# Interface variants of a minibinder against the sigma factor SigE

## The starting interface

The starting design was a 72-residue minibinder that laid its second and third helices against a largely helical surface of its target, the ECF RNA polymerase sigma factor SigE. All structures and effects on binding described here were computed, and are best read as plausible estimates rather than measurements.

Target sequence: MPLDAEDISRLYADHARGVLRFCARRTFDAETAVDLVAEVFALAFEQRRTFRGSVEAERVGWLYGIARNVVGTHHRRGDVHRRAVARLGVERRELRPEEFERIEELAGLAELRARVAAAMTTLPADQREAVRLRVVDELDYPEVAQRTGVSEQTVRARVSRGLRALERQLDTGPPSTGAGRA

Starting binder sequence: GKEEVRKRLRSILDAARATNGNMTYSEVKSFLAQAISVYNSGKAKGELTDESDDLYIDIIAYVIHNVLFSKQ

Structure prediction before any mutation:
């Protein structure tokens, strides 16, 4: 049965850390491992509609199949480096505490970036534009007002509402904000 | 009071800016948690001002910018 975007989000929430450990044990540095995890979940999203399983174990196996392919492709692109690693027999190693902490830090930041990007798409158009100009383009309120043709007070209100909505998505607060149930 | 809320929010903003765009995940969480705590406490006590609102929004904006555009 094909997976939808929510299914991929759940797989990320439940398994990103395991996939990260898998990648980290097969690379030389935490930053590479985080990049590979991002690639794994990007491919999982792209290929989500080709999945034909029905149980969680099949979903997890499918995800790790993608992870193995991503790691394999990475090794091929660095053939000289990969051949040296294979000759030394370094396929699985214990992570040092500082490596694990760095991996957790980079993976957490990548997750926040994805969540902020997704949350931006849910904002009303006027709020999204005001937030984009204020946050992405770093324009001050008078400049945003000039570009949008509304008062500075209106810009402040739009930015405030938009950023508070983004903050609530990042806080992962309780699901009691069910205004859409009407 | 109102002056204390403003000073605490200003301190958080200054600390966030001191990361010079190299904000770690732990720092992102810490700055957000601190700002939310100070702001919500101030709101519950009736100690917010327009300046406090601006400072809070500036903290959130700066943190989100760094999340979106941090280099790895």
């Amino acid at each position: 049965m094909p997976l939808d975007a929510e299914d991929i989000s759940r797989l990320y929430a439940d398994h990103a850390r395991g996939v990260l450990r898998f990648c980290a044990r097969r690379t030389f540095d935490a930053e590479t491992a985080v990049d590979l995890v991002a690639e794994v979940f990007a491919l999982a999203f792209e290929q989500r509609r080709t999945f034909r399983g029905s149980v969680e174990a099949e979903r997890v196996g499918w995800l790790y199949g993608i992870a193995r392919n991503v790691v394999g492709t990475h090794h091929r692109r660095g053939d000289v480096h990969r051949r040296a690693v294979a000759r030394l027999g370094v396929e699985r190693r214990e992570l040092r505490p500082e490596e694990f902490e760095r991996i957790e830090e980079l993976a957490g930041l990548a997750e926040l970036r994805a969540r902020v990007a997704a949350a931006m798409t849910t904002l009303p158009a006027d709020q999204r534009e005001a937030v984009r100009l204020r946050v992405v383009d770093e324009l001050d309120y008078p400049e945003v007002a000039q570009r949008t043709g509304v008062s500075e007070q209106t810009v402040r209100a739009r930015v405030s509402r938009g950023l508070r909505a983004l903050e609530r998505q990042l806080d992962t607060g309780p699901p009691s904000t069910g205004a859409g149930r009407a | 009071g109102k002056e204390e809320v403003r000073k605490r929010l200003r301190s958080i903003l200054d600390a966030a800016r001191a990361t010079n765009g190299n904000m770690t995940y732990s720092e992102v969480k810490s700055f957000l948690a601190q700002a939310i705590s100070v702001y919500n406490s101030g709101k519950a006590k009736g100690e917010l001002t327009d300046e406090s609102d601006d400072l809070y929004i500036d903290i959130i904006a700066y943190v989100i910018h760094n999340v979106l555009f941090s280099k790895q």

On binder helix 2, Tyr25 rested against target Glu105, Gly108, Leu109 and Leu112, while Ser26 hydrogen-bonded to Glu105. Farther along, binder Ile36 and Tyr39 met target Glu167 and Arg164, respectively. Helix 3 presented a hydrophobic face, including Ile60, Ile64, Val67, Leu68 and Phe69, to leucines and valines of the target. Beside this face, binder Asp54 and Asp58 formed salt bridges with target Arg156 and Arg134, respectively.

Each mutant carried one new mutation in the binder and was compared with the best design so far, from which it was made.

## Contacts around target Glu167 and Leu109

The Ile36→Gln mutant was predicted to bind far better than the starting design. Isoleucine at this helix 2 position had leaned against target Glu167, offering only hydrocarbon to an acidic residue. Glutamine hydrogen-bonded to both Glu167 and Asp171 of the target, and its amide was probably the better partner for this polar patch. Elsewhere, binder Leu68 gained a backbone hydrogen bond to target Arg113, and binder Val28 eased away from target Leu112. The mutation was carried forward.

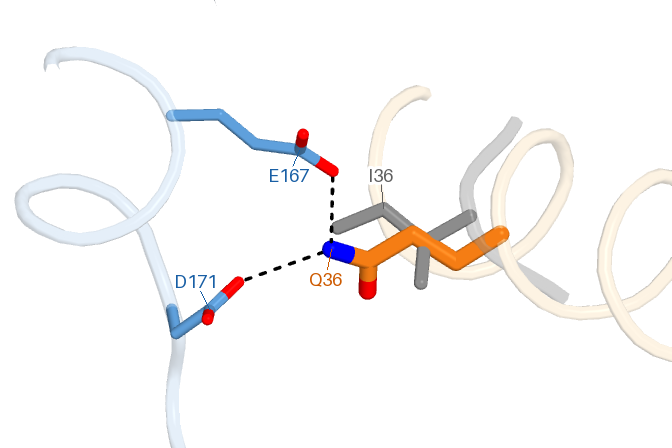
Ile36→Gln beside target Glu167 and Asp171, with the old side chain in gray, the new one in orange and target residues in blue. Only one of the repeated predictions is pictured each time, with dashes for its possible hydrogen bonds; the text goes by what most predictions agree on, which may be fewer bonds.

Val28→Met, also on helix 2, gave a large predicted loss. Valine had only grazed target Leu109 and Leu112. Methionine made fuller contact with Leu109, but binder Leu68 lost its contact with target Val116. The longer side chain may have disturbed the seating of helix 3, and valine was retained.

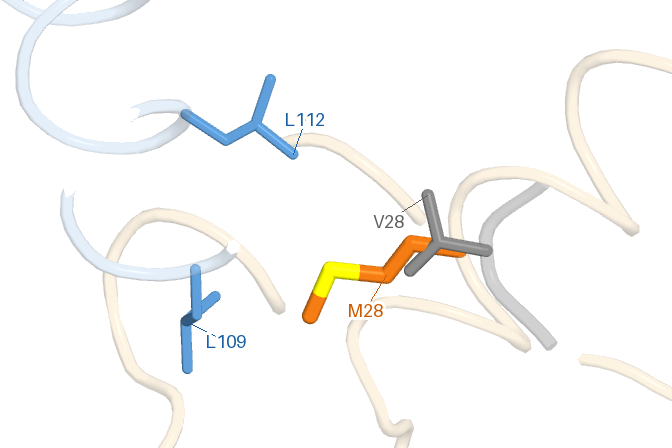
Val28→Met with target Leu109 and Leu112.

In the loop after helix 3, Ser70→Trp was predicted to diminish binding. Serine had lain at the fringe of target Leu109 and Arg113, whereas tryptophan spread across these residues as well as Leu106 and Ala110. Binder Val28 also closed against target Leu112. The added contacts did not explain the result, but they showed that covering more surface need not improve a prediction. Ser70 was kept.

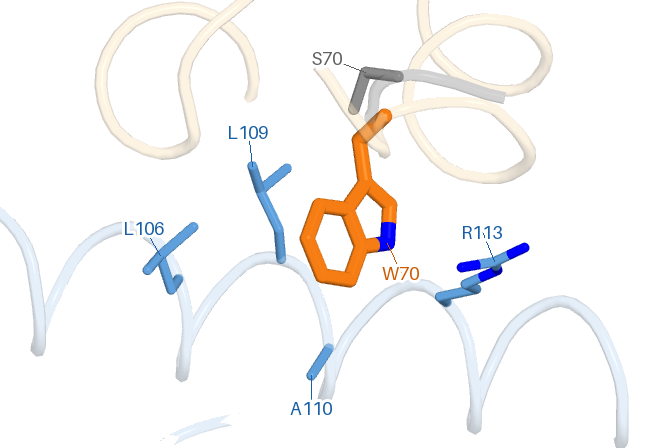
Ser70→Trp with target Leu106, Leu109, Ala110 and Arg113.

A large predicted loss followed Tyr56→Ile on helix 3. Tyrosine had lain against target Arg164 and Glu167 and hydrogen-bonded to the latter, while isoleucine, shorter and lacking a hydroxyl, scarcely reached Arg164. Although binder Val28 gained contact with target Leu112, hydrogen bonds disappeared between binder Gln36 and target Glu167 and Asp171, and between binder Tyr39 and target Arg164. The tyrosine, which was retained, thus appeared to support a wider polar network.

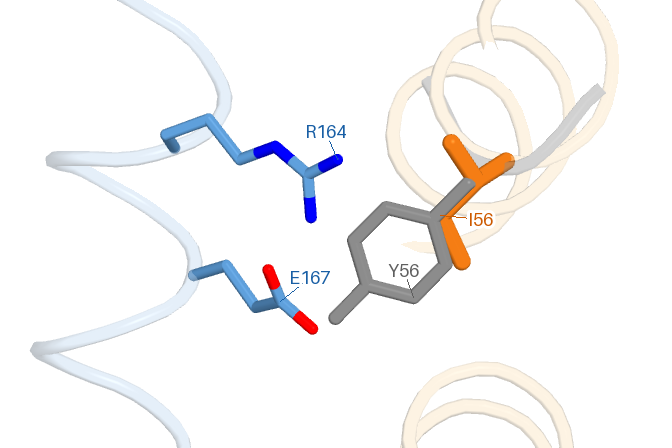
Tyr56→Ile with target Arg164 and Glu167.

The Val28→Ser mutant was predicted to bind far worse and was set aside. Serine kept a faint contact with target Leu112 but lost valine's light touch on Leu109. New contacts from binder Tyr39 to target Arg164 and from binder Val67 to target Leu109 did not compensate. Taken with the methionine mutant, this suggested that position 28 needed a side chain both compact and nonpolar, perhaps partly for the binder's own packing.

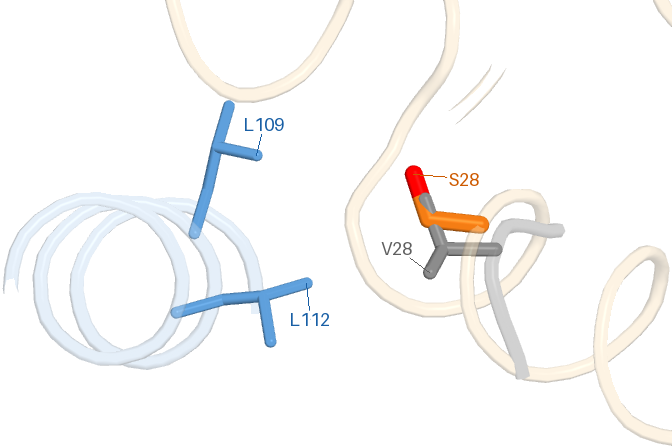
Val28→Ser with target Leu109 and Leu112.

Lys29→Tyr, at the neighboring helix 2 position, was predicted to diminish binding. Lysine had donated a hydrogen bond to the backbone of target Leu170. Tyrosine instead contacted target Leu112 and Pro174 and hydrogen-bonded to Arg115. Binder Ile64 exchanged target Leu170 for Val116, while binder Val28 and Tyr39 gained contact with target Leu112 and Arg164, respectively. The looser hold on Leu170 may have outweighed these additions. Lysine stayed in place.

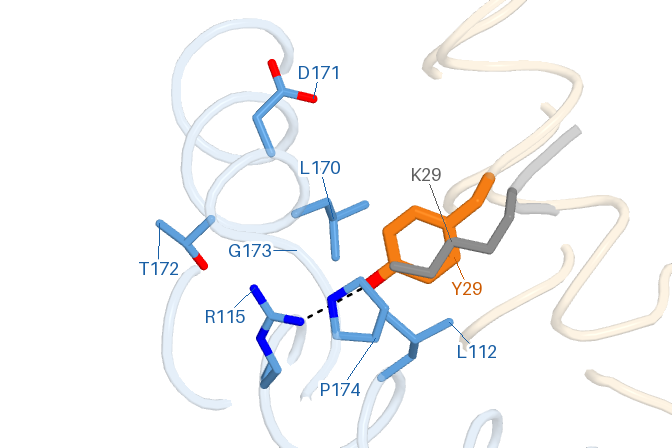
Lys29→Tyr with target Leu112, Arg115 and the stretch from Leu170 to Pro174.

Ile60→Arg on helix 3 left predicted binding about the same. Arginine preserved isoleucine's contacts with target Leu163 and Glu167, adding a salt bridge to Glu167 and a hydrogen bond to the backbone of target Ser160. Binder Val28, Ile64 and Val67 also gained nonpolar contacts. However, binder Gln36 lost its hydrogen bonds to target Glu167 and Asp171, as did binder Tyr39 to target Arg164. One set of interactions seemed to have been traded for another of similar worth, and the mutation was not adopted.

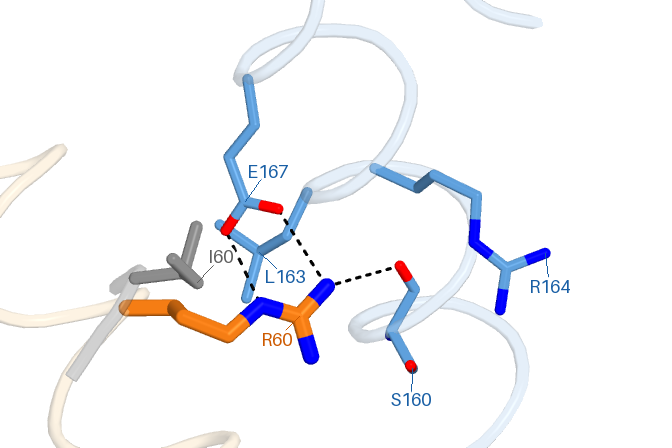
Ile60→Arg with target Ser160, Leu163, Arg164 and Glu167.

## Binder helices 1 and 2

For Ala33→Lys, no appreciable change in binding was predicted. Neither side chain at this helix 2 position made lasting contact with the target, so the added positive charge presumably had no stable partner there. The best design so far kept alanine.

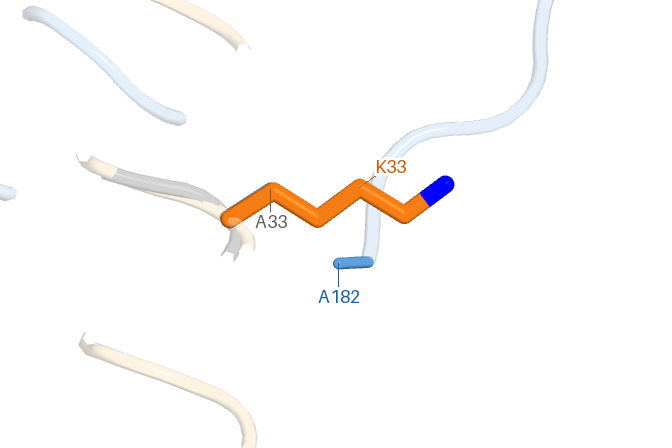
Ala33→Lys with target Ala182.

The Thr19→Ala mutant was predicted to bind about as well as the best design so far. This helix 1 position lay away from the interface, and neither threonine nor alanine engaged the target, consistent with the neutral outcome. The mutation was not carried forward.

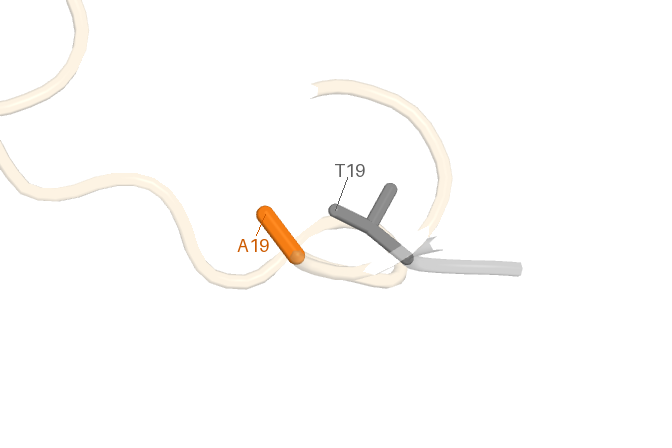
Thr19→Ala, with no target residue near enough to be drawn.

Tyr25→Met on helix 2 was predicted to diminish binding greatly. Tyrosine had covered target Glu105, Gly108, Leu109 and Leu112 and made a backbone hydrogen bond to Glu105. With methionine, the binder could not be placed reliably on the target, so no new contacts could be assigned. A glycine leaves a shallow hollow on a helix, and a broad, rigid ring may have filled the one at target Gly108 better than a flexible chain could. Tyrosine was retained.

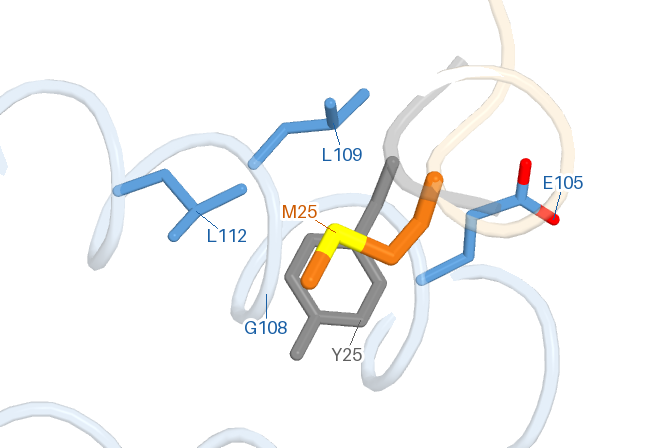
Tyr25→Met with target Glu105, Gly108, Leu109 and Leu112.

## The hydrophobic face of helix 3

Val63→Leu produced a predicted gain. Valine had only just reached target Leu170, whereas leucine, longer by one carbon, settled against it. Binder Leu32 also gained contact with target Asp171, and binder Ile64 with target Val116. The extra reach probably closed a small gap between nonpolar surfaces. This mutant, carrying Gln36 and Leu63, became the best design so far.

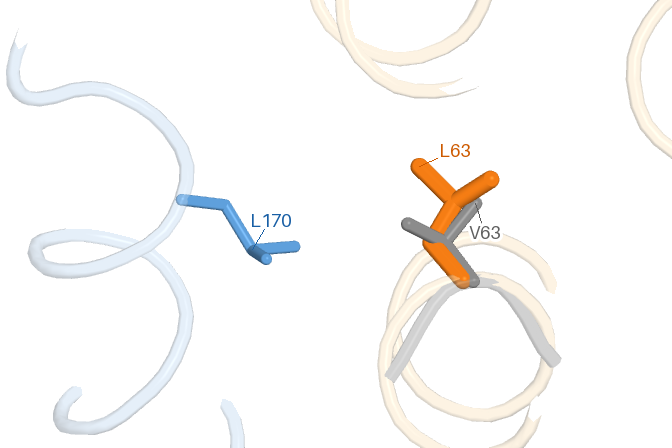
Val63→Leu with target Leu170.

Predicted binding was essentially unchanged by Phe69→Leu. Both side chains rested on target Val136, and the mutant added contacts from binder Ile64 to target Leu163 and from binder Leu68 to target Ala117. An aliphatic side chain apparently served as well as an aromatic ring here, but Phe69 remained in the design.

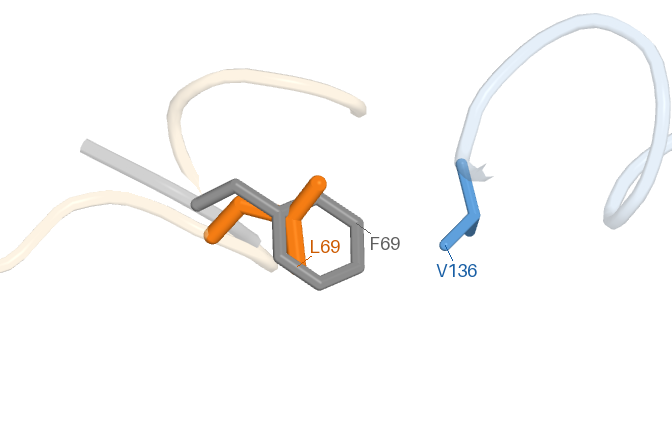
Phe69→Leu with target Val136.

## Polar contacts at target Arg164 and Glu105

Ile57→Asp on helix 3 was predicted to boost binding. Isoleucine had sat against target Ser160 and Arg164 with no means of pairing with the arginine's charge. Aspartate kept the Ser160 contact, touched target Leu163 and formed a salt bridge with Arg164. Binder Ala61 also met Leu163, while binder Tyr39 lost its hydrogen bond to Arg164. The charge pair plausibly more than repaid that loss, and Asp57 was carried forward with Gln36 and Leu63.

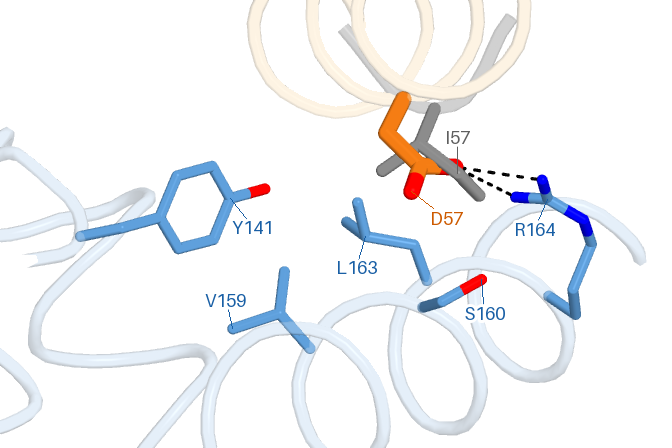
Ile57→Asp with target Tyr141, Val159, Ser160, Leu163 and Arg164.

The Asp57→Glu mutant was predicted to bind worse. Glutamate kept the salt bridge to target Arg164 and the contacts with Ser160 and Leu163, and added a hydrogen bond to Ser160, so the local contacts gave no clear reason. Farther along the helix, binder Ile64 lost contact with target Val116, hinting that accommodating the extra methylene shifted the hydrophobic face. Aspartate was kept.

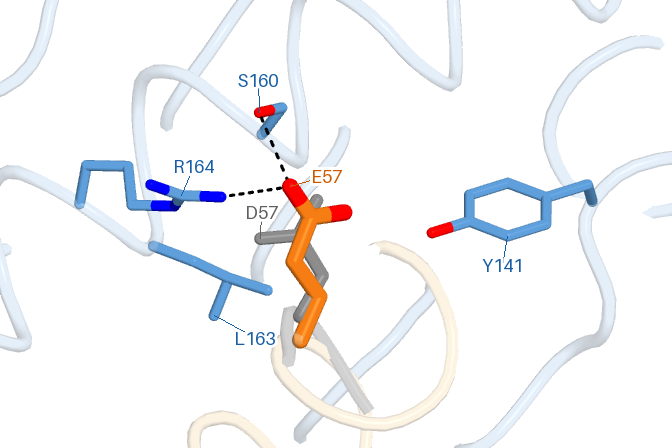
Asp57→Glu with target Tyr141, Ser160, Leu163 and Arg164.

On helix 2, Ser26→Gln led to a predicted loss. Serine had held target Glu105 through both backbone and side-chain hydrogen bonds. Glutamine kept the backbone bond and lay against target Glu105 and Ser176, but the side-chain bond was gone. Serine's hydroxyl, close to the main chain, was probably better placed to meet the carboxylate, and serine was retained.

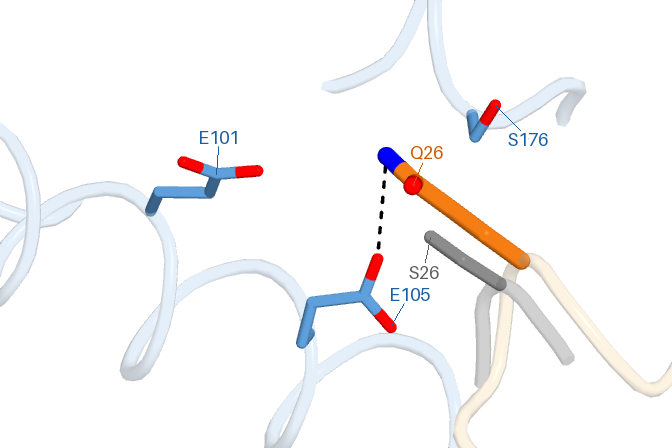
Ser26→Gln with target Glu101, Glu105 and Ser176.

## The interface as a whole

The best design overall combined Ile36→Gln, Val63→Leu and Ile57→Asp. It was predicted to bind far better than the starting design, and its interface was modelled with confidence.

Final binder sequence: GKEEVRKRLRSILDAARATNGNMTYSEVKSFLAQAQSVYNSGKAKGELTDESDDLYDDIIAYLIHNVLFSKQ

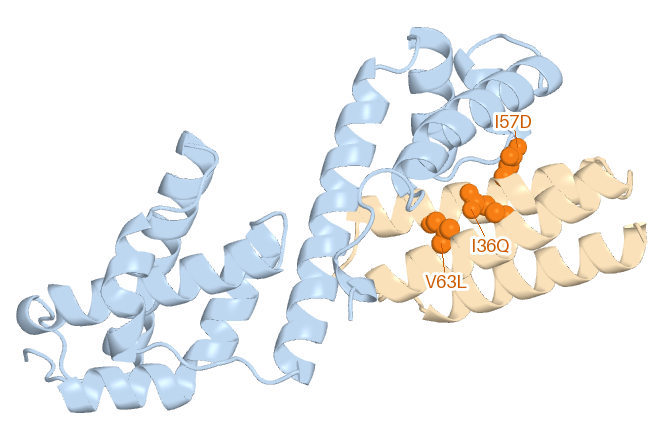
The final complex, with the target in pale blue, the binder in pale orange and the side chains that differ from the start as orange spheres.

The predictions favored a binder that covered SigE's leucines and valines with a hydrophobic helix and met the surrounding charges with polar side chains of suitable length. On helix 3, this meant leucine at position 63 to reach target Leu170, alongside the nonpolar Ile64, Val67 and Leu68, with either phenylalanine or leucine at 69. At the polar margin, it meant glutamine at binder position 36 for target Glu167 and Asp171, tyrosine at 56 for Glu167 and Arg164, and aspartate at 57 for Arg164. Binder Asp54 and Asp58 kept their salt bridges but, like Ile64, Val67 and Leu68, were never varied. On helix 2, the favored residues were an aromatic Tyr25, a short hydrogen-bonding Ser26, a compact nonpolar Val28, and Lys29 to reach the target backbone.

The changes most strongly disfavored by the predictions were replacing the tyrosine at binder position 25 or 56 with a nonaromatic residue, and making position 28 longer or polar. Large rings at 29 and 70 and longer polar side chains at 26 and 57 were also predicted to diminish binding, even though each made new contacts. The mutations at 19 and 33, which did not engage the target, brought no predicted gain, and neither did arginine at 60, whose new polar bonds came with the loss of existing ones.